# Reading a Nanobody Interface, One Mutation at a Time

## The target and its site

The target is a transcriptional regulator from the cyanobacterium *Nostoc*, possibly only one domain of it. Target sequence: MLEKSRRIPIQRMVKYIDLSKFWTEESDLSIETAHEKTGLNRRTLSSAKKGLLDRCQIDTLFKLKDLASDLAGREVSFDEIFKDDQA

The site has three kinds of surface. A helical face offers the target's I58, L61 and F62, with F78 nearby, and is mostly greasy. A strand, Q11 to M13, continues into a loop through V14 and I17 and offers its backbone as well as its side chains. Around these lie charged residues: D59, K65, D66 and D79.

The binder is a nanobody, a single antibody domain that makes most of its contacts through three loops, CDR1, CDR2 and CDR3. Its residues are numbered sequentially along the chain, not by an antibody scheme. Starting sequence: QVQLQESGGGLVQAGGSLRLSCAASGSTSSIDAMGWYRQAPGKQRELVAVIAGEKIRYADSVKGRFTISRDNAKNTVYLQMDSLRPEDTAVYYCNAIGLRHGIPVYWGQGTQVTVSS

Predicted structure:
Amino acid sequence: MLEKSRRIPIQRMVKYIDLSKFWTEESDLSIETAHEKTGLNRRTLSSAKKGLLDRCQIDTLFKLKDLASDLAGREVSFDEIFKDDQA
Amino acid sequence: QVQLQESGGGLVQAGGSLRLSCAASGSTSSIDAMGWYRQAPGKQRELVAVIAGEKIRYADSVKGRFTISRDNAKNTVYLQMDSLRPEDTAVYYCNAIGLRHGIPVYWGQGTQVTVSS
């Protein structure tokens, strides 16, 4: 087990923005409706829904966090929409 | 690589004020957003405030009481916390995020804020 008592600030490279655990097939929300709601282009929304969005402008990040919060019915933190490169 | 160092936490009576600082060092040009999260015992970590360029976002529970600001010359963000309440008691973490070349996410070690009634 790696030494956890170092208390060194945790640094990680997040590979993707991923809304998939909040934006599921049961979420009555289409890409078109999300586009109308957020103003984000459909490709960006599709990539975020699939957990494959690997870059964006800062305004886009805030809009995606807000969308995730709406889908979850609570405030979602940025940590919850980031995905590391893992299976 | 970026390191974040928080300071300014402590014990304060309800109604009081504290100012937190977070100094960023290293490859700071890679940072697009900086902010503060907090985590109380037994609770999930929650966003408090974030600043990116001209955009600022606050959690609803702190709007009107907390103010985030940035000193670009010092690569430092501040959280002015006024009208503190016991429910603001938590470890406060500085956070930095890059968005242009992957999504690097950096966290500080945290600073304790304790608000006594």

In the starting model, CDR2 lies against the helix, where K55 and R57 form salt bridges with the target's D59 and D66. CDR3 reaches both surfaces: L99 touches C56, I58 and L61, while I103 and V105 make backbone hydrogen bonds to the target's V14 and R12.

Structures and outcomes alike are computed, not measured: each change in binding reflects how a structure prediction model rates that variant's interface. Every variant is built from the best design so far and compared with it.

## CDR2 and the strand end of CDR3

The first variant carries two mutations, A52→I and Y106→H. A52, in CDR2, is a small residue touching the target's I58. Y106, late in CDR3, lies against the target's Q11. One mutation adds greasy bulk, and the other swaps a phenol ring for a smaller imidazole. The predicted effect of the pair on binding is detrimental, so the starting design stands. The model does not settle on a reliable placement for either new side chain, so the contacts do not explain the loss or divide it between the two.

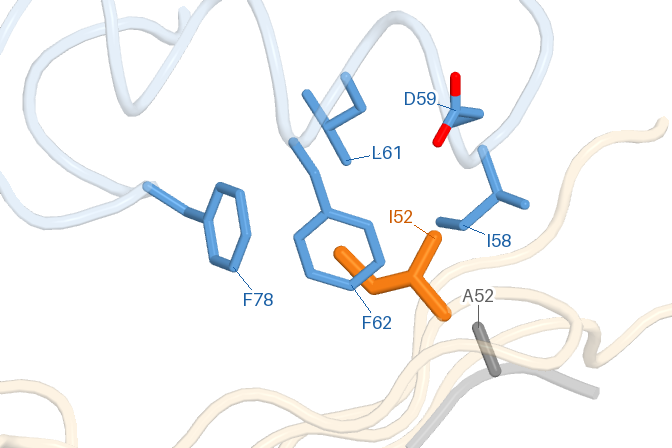
Close-up of A52→I, with the old side chain in gray, the new one in orange and the target's I58, D59, L61, F62 and F78 in blue. These views use one predicted model apiece and draw its polar contacts as dashes; the text follows the consensus of the predictions, so the two can differ.

The next variant combines K55→Y with Y106→A. K55, in CDR2, rests against the target's D59 and forms a salt bridge with it; Y106 still touches Q11. Tyrosine brings a ring but no positive charge, and alanine removes nearly all of the side chain at 106. For this variant, the interface with the target is predicted to bind worse, and the starting design is kept. Again the new side chains have no dependable modelled position. Losing the charge pair with D59 could contribute, but this variant cannot show it.

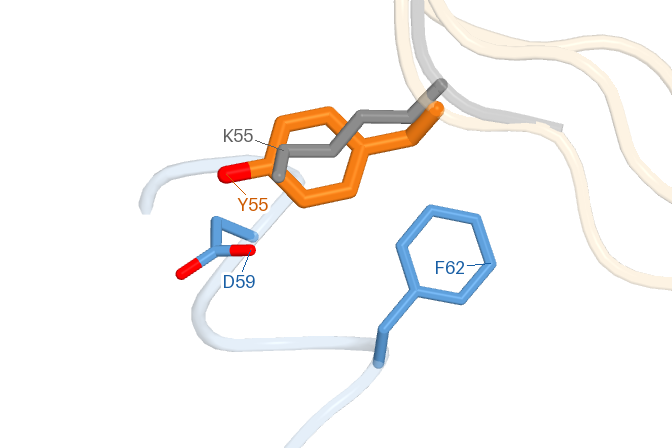
Close-up of K55→Y with the target's D59 and F62.

## The CDR3 tip along the target's strand

P104→F changes the CDR3 tip, where P104 sits against the target's M13. Consider this mutation, which is predicted to improve binding; it becomes the best design so far. F104 now lies against the target's R12, while I103 and V105 both reach K15. Some contacts go: Y37 leaves F78, and I103 gives up its backbone hydrogen bond with V14. A plausible inference is that the larger, apolar ring covers more of the strand's edge than proline did.

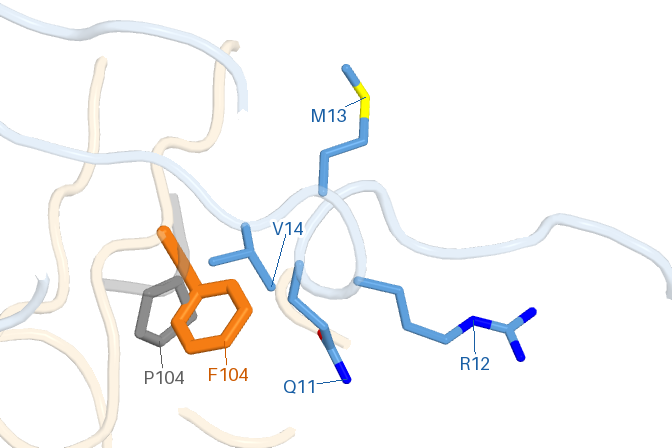
Close-up of P104→F with the target's Q11, R12, M13 and V14.

I103→V trims one carbon from the neighboring residue. I103 now makes a backbone hydrogen bond to the target's K15 and nestles among K15, Y16, I17, D54, R55 and F82. Scored by prediction, I103→V. Verdict: neutral, and the best design so far is unchanged. V103 keeps the backbone bond to K15, adds one to D54, and still touches K15, I17, D54 and F82. The likely reason is that valine is similar in character, being branched and greasy, and only slightly smaller.

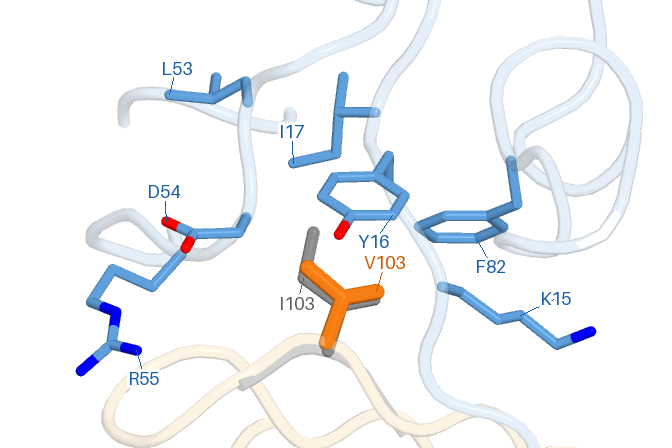
Close-up of I103→V with the target's K15, Y16, I17, L53, D54, R55 and F82.

## Position 55 in CDR2

K55→V returns to CDR2, this time alone. K55 has its salt bridge with the target's D59 and also lies along F62. In the K55→V variant, the bond with the target is predicted to be about as strong as in the best design so far, which stays in place. V55 loses the salt bridge but keeps its contact with F62. This suggests that the charge pair adds little here, perhaps because greasy contact with the ring makes up for it.

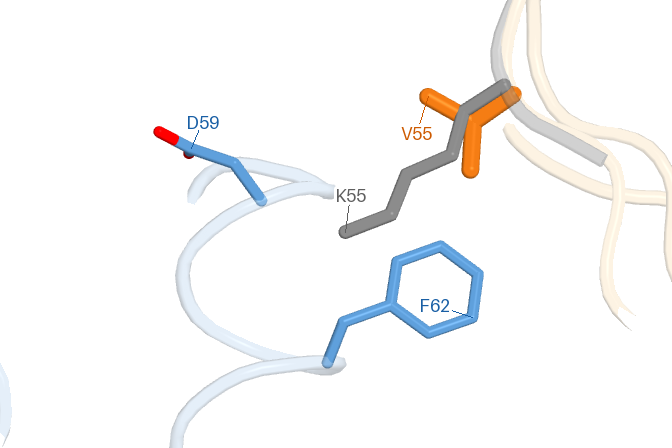
Close-up of K55→V with the target's D59 and F62.

K55→M tests the same position with a long, flexible, uncharged side chain, against the same salt bridge to D59 and contact with F62. The predicted effect of K55→M on binding is neutral, and nothing is carried forward. M55 also loses the salt bridge and stays against F62. Two quite different greasy side chains now give the same answer, which strengthens the inference that contact with F62 can stand in for the charge.

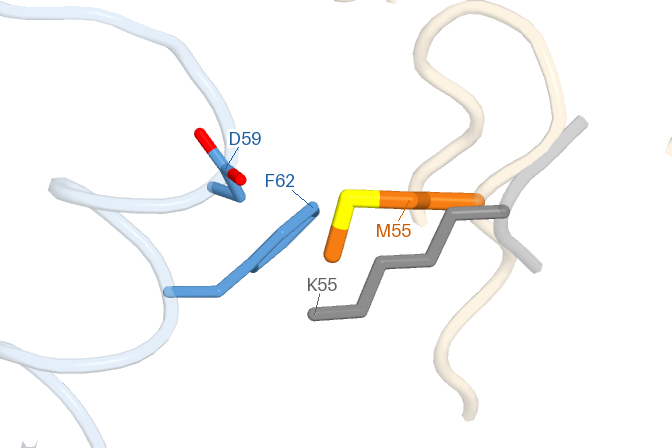
Close-up of K55→M with the target's D59 and F62.

## CDR3 between helix and loop

L99→I moves a branch point within a side chain of the same size. L99, in CDR3, touches the target's C56, I58 and L61, and its backbone hydrogen-bonds to C56. For the L99→I variant, the interface with the target is predicted to bind no differently, so L99 stays. I99 keeps all three side-chain contacts but loses the backbone bond. F104 also leaves R12, while D32 in CDR1 gains I58. Equal greasiness and size probably account for the even result.

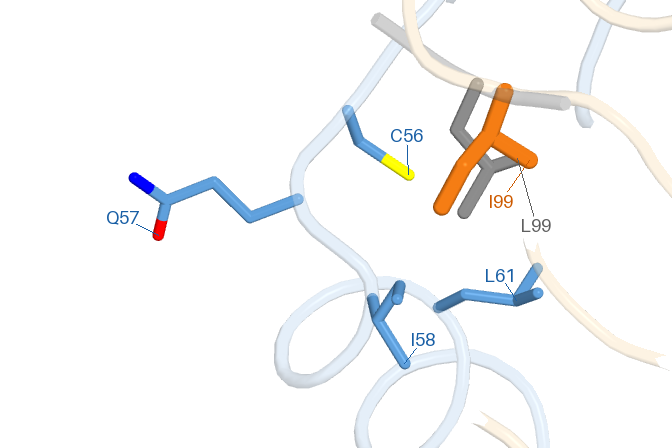
Close-up of L99→I with the target's C56, Q57, I58 and L61.

A52→L and I103→L come together. A52 touches the target's I58 and F62; I103 has its backbone bond to K15 and its wide set of loop contacts. Consider this pair, which is predicted to worsen binding; neither mutation is kept. L52 gains L61 on top of I58 and F62, yet L103 loses the backbone bond along with D54, R55 and F82. More contact at 52 does not rescue the variant. The extra bulk there, the altered fit at 103, or both may be to blame.

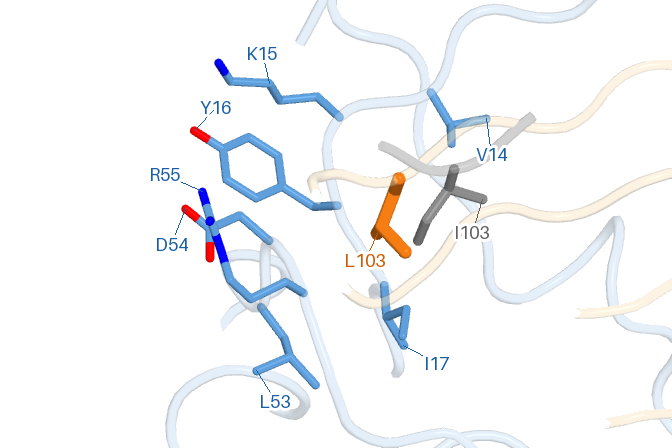
Close-up of I103→L with the target's V14, K15, Y16, I17, L53, D54 and R55.

Another pair follows, L99→Y with I103→M. L99 sits against C56, I58 and L61, and I103 lies in the loop region around I17 and D54. Tyrosine is larger and carries a hydroxyl; methionine is long and unbranched. Scored by prediction, L99→Y with I103→M. Verdict: a large loss, and the best design so far remains. The model places neither new side chain reliably, so the contacts give no explanation and the blame cannot be split.

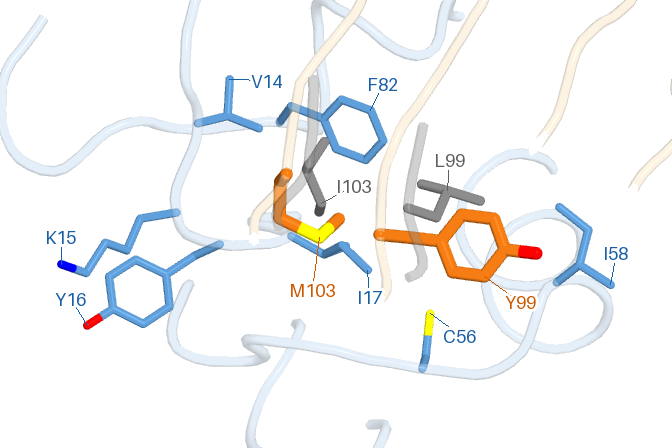
Close-up of I103→M and L99→Y with the target's V14, K15, Y16, I17, C56, I58 and F82.

## The strand end and the middle of CDR2

Y106→I is tried alone. Y106 rests on the target's Q11, and isoleucine replaces its polar ring with a compact greasy chain. In the Y106→I variant, the bond with the target is predicted to be about as strong as in the best design so far, and Y106 is retained. I106 has no lasting contact with the target. The salt bridge between R45 and D79 and the contact between F104 and R12 also disappear. The likely inference is that the Q11 contact contributes little by itself.

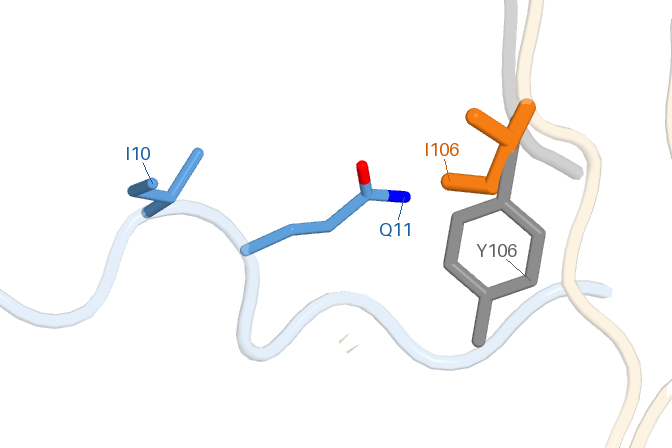
Close-up of Y106→I with the target's I10 and Q11.

A52→G strips position 52 of its side chain. A52 touches the target's I58 and F62 with a single methyl group. The predicted effect of A52→G on binding is favorable, and G52 is carried forward. Its contact with I58 and F62 shrinks to almost nothing, so the gain does not come from added contact. The likely reason is space: CDR2 runs close to the helix here, which would also fit the losses of the two variants with larger residues at 52.

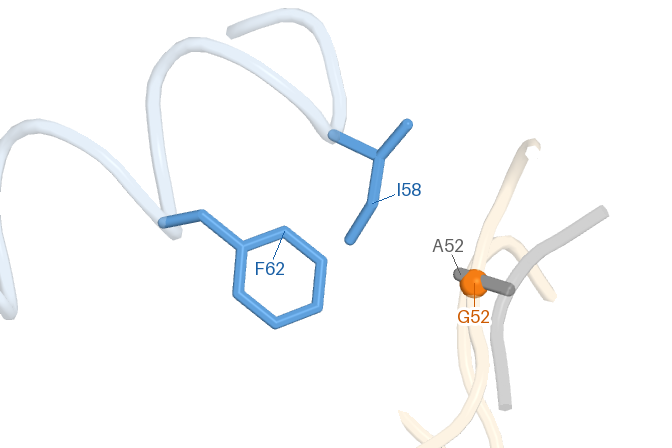
Close-up of A52→G with the target's I58 and F62.

## The CDR2 rim and its CDR3 neighbors

R57→L and F104→D are combined. R57, in CDR2, lies against the target's F62 and forms a salt bridge with D66; F104 touches R12. For this variant, the interface with the target is predicted to bind no differently, and neither mutation is kept. L57 touches F62 and K65 without the salt bridge, and D104 has only a slight contact with Q11. Elsewhere I97 gains L61 and F78, while L99 loses C56. The ring at 104 may therefore matter less than it first seemed, though effects within a pair can offset each other.

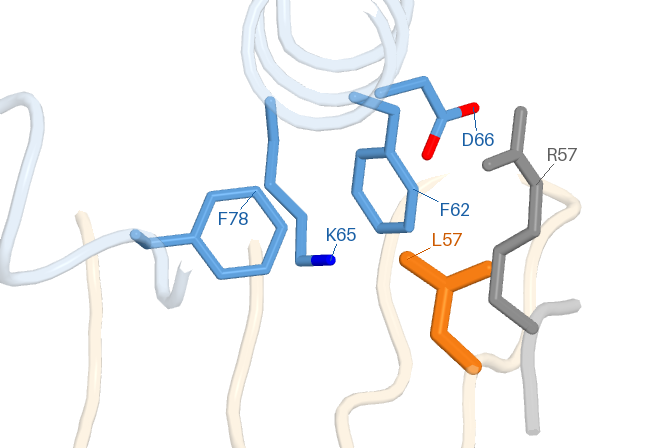
Close-up of R57→L with the target's F62, K65, D66 and F78.

L99→F puts an aromatic ring where L99 touches C56, I58 and L61 and makes its backbone bond to C56. Consider this mutation, which is predicted to worsen binding; L99 stays. F99 keeps every one of those contacts and adds the target's Q57, but L47 loses F78 and V105 loses K15. The ring is probably too large for a spot that suits leucine or isoleucine.

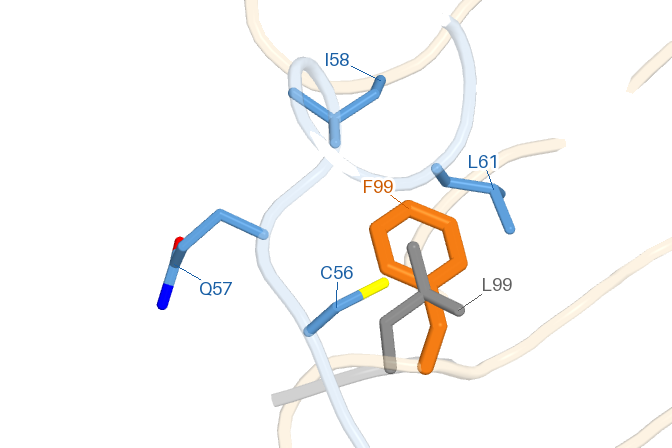
Close-up of L99→F with the target's C56, Q57, I58 and L61.

R57→Q arrives with G98→A. R57 has its contact with F62 and its salt bridge with D66; G98, in CDR3, has no lasting contact with the target. Scored by prediction, R57→Q with G98→A. Verdict: gain, and both are carried forward. Q57 swaps the salt bridge for a hydrogen bond to the target's K65, while A98 still touches nothing on the target. One inference is that glutamine stays polar without setting a positive charge beside K65, but A98 may share the credit.

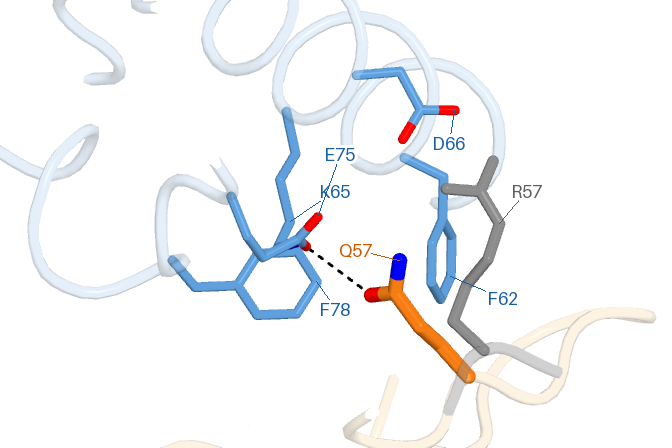
Close-up of R57→Q with the target's F62, K65, D66, E75 and F78.

E54→D shortens an acidic CDR2 side chain that has no lasting contact with the target. In the E54→D variant, the bond with the target is predicted to be about as strong as in the best design so far, and E54 stays. D54 of the binder makes no contact either. With the charge unchanged and the target out of reach, little difference is expected.

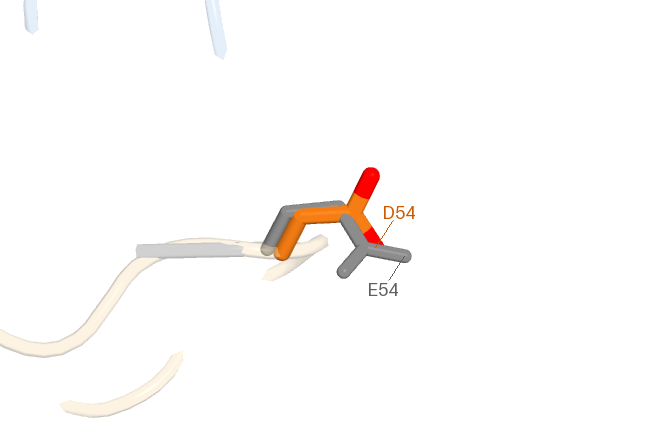
Close-up of E54→D, where no target residue is close enough to be drawn.

## CDR1 over the helix

A33→I and M34→V fall side by side in CDR1. A33 has only a faint contact with the target's I58, and M34 has none that lasts. The predicted effect of the pair on binding is favorable, and both join the best design so far. I33 now touches I58, F62 and F78, while V34 still makes no contact. CDR3 shifts too: I103 and V105 regain backbone bonds to V14 and R12, as L99 loses C56. Greasy surface added over a greasy patch is a likely reason, although M34→V cannot be ruled out as a contributor.

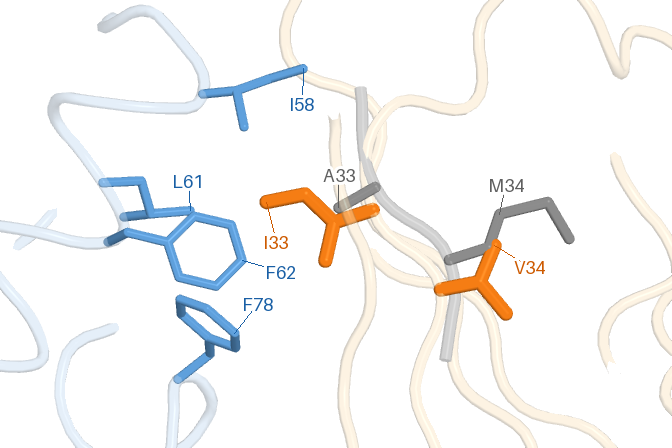
Close-up of A33→I and M34→V with the target's I58, L61, F62 and F78.

I33→S and F104→Q form the next variant. I33 covers I58, F62 and F78, and F104 now touches the target's M13. Both mutations replace greasy side chains with polar ones. For this variant, the interface with the target is predicted to bind far worse, so I33 and F104 remain. S33 keeps only a trace of contact with I58, Q104 has no lasting contact, and the backbone bonds from I103 and V105 to V14 and R12 vanish. Lost greasy contact is the likely cause, but the two positions cannot be separated.

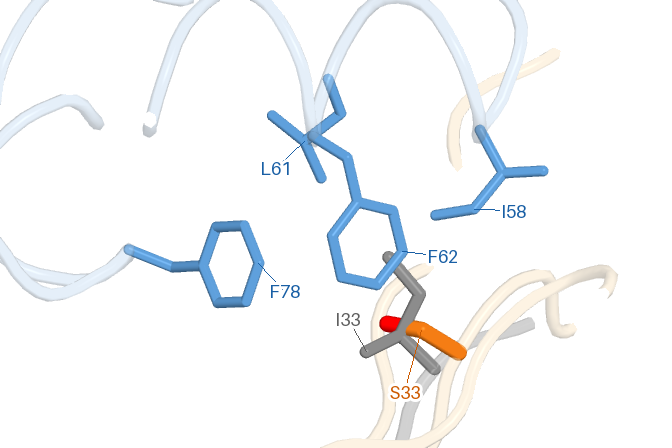
Close-up of I33→S with the target's I58, L61, F62 and F78.

K55→G and Y106→N are paired. K55 now lies against the target's F62 without its earlier salt bridge, and Y106 touches Q11. Glycine removes a whole side chain; asparagine is smaller than tyrosine and has no ring. Consider this pair, which is predicted to worsen binding by a large margin; neither is kept. The new residues have no reliable modelled placement, so any reason is tentative. Losing the cover over F62 is one possibility.

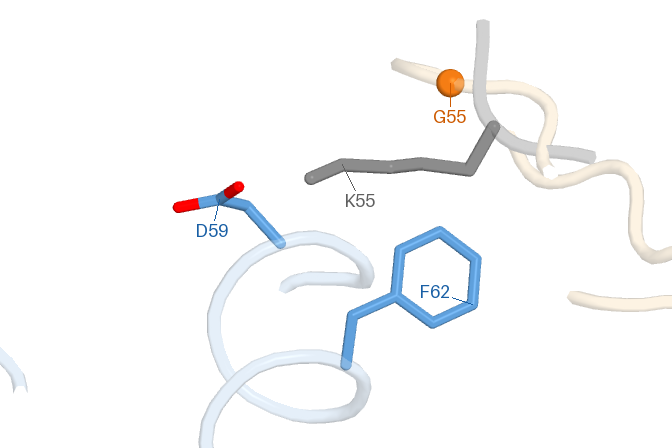
Close-up of K55→G with the target's D59 and F62.

## The assembled interface

The overall best design carries A33→I, M34→V, A52→G, R57→Q, G98→A and P104→F. It is predicted to bind far better than the starting design, and its modelled interface is a confident one. Final sequence: QVQLQESGGGLVQAGGSLRLSCAASGSTSSIDIVGWYRQAPGKQRELVAVIGGEKIQYADSVKGRFTISRDNAKNTVYLQMDSLRPEDTAVYYCNAIALRHGIFVYWGQGTQVTVSS

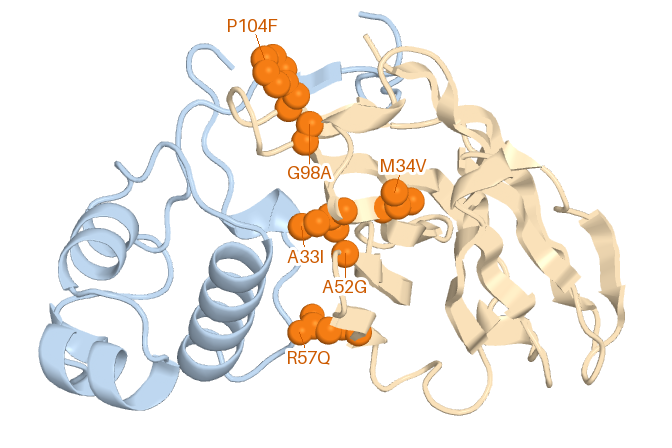
The whole final complex, with the target in pale blue, the binder in pale orange and the side chains that differ from the start as orange spheres.

## What this target wants from a binder

The predictions favor greasy cover over the target's helical patch of I58, L61, F62 and F78. At 33, isoleucine suits that patch, though its gain came alongside M34→V and the serine variant also changed 104. At 99, leucine or isoleucine serves equally well, and phenylalanine is best avoided; tyrosine is doubtful, having been tried only in a pair.

CDR2 needs restraint. Position 52 favors glycine, and larger side chains there look unwise, though both were tested in pairs. Position 55 accepts lysine, valine or methionine, all of which reach F62, so the salt bridge to D59 seems dispensable. Tyrosine and glycine at 55 appear only in losing pairs. At 57, glutamine is favored beside K65 and D66, with some credit possibly due to A98.

Along the strand and its loop, a branched greasy residue at 103, isoleucine or valine, accompanies backbone bonding to the target; leucine and methionine are suspect, but only from pairs. Phenylalanine at 104 improves on proline, yet aspartate held level in one pair and glutamine fell in another, so the need for a ring is unsettled. At 106, tyrosine can give way to isoleucine without predicted cost, while histidine, alanine and asparagine remain unresolved.

The broad lesson is that the predictions favor fit over sheer contact: fill the greasy patch from CDR1, keep CDR2 slim where it passes the helix, and do not count on a salt bridge to carry the interface.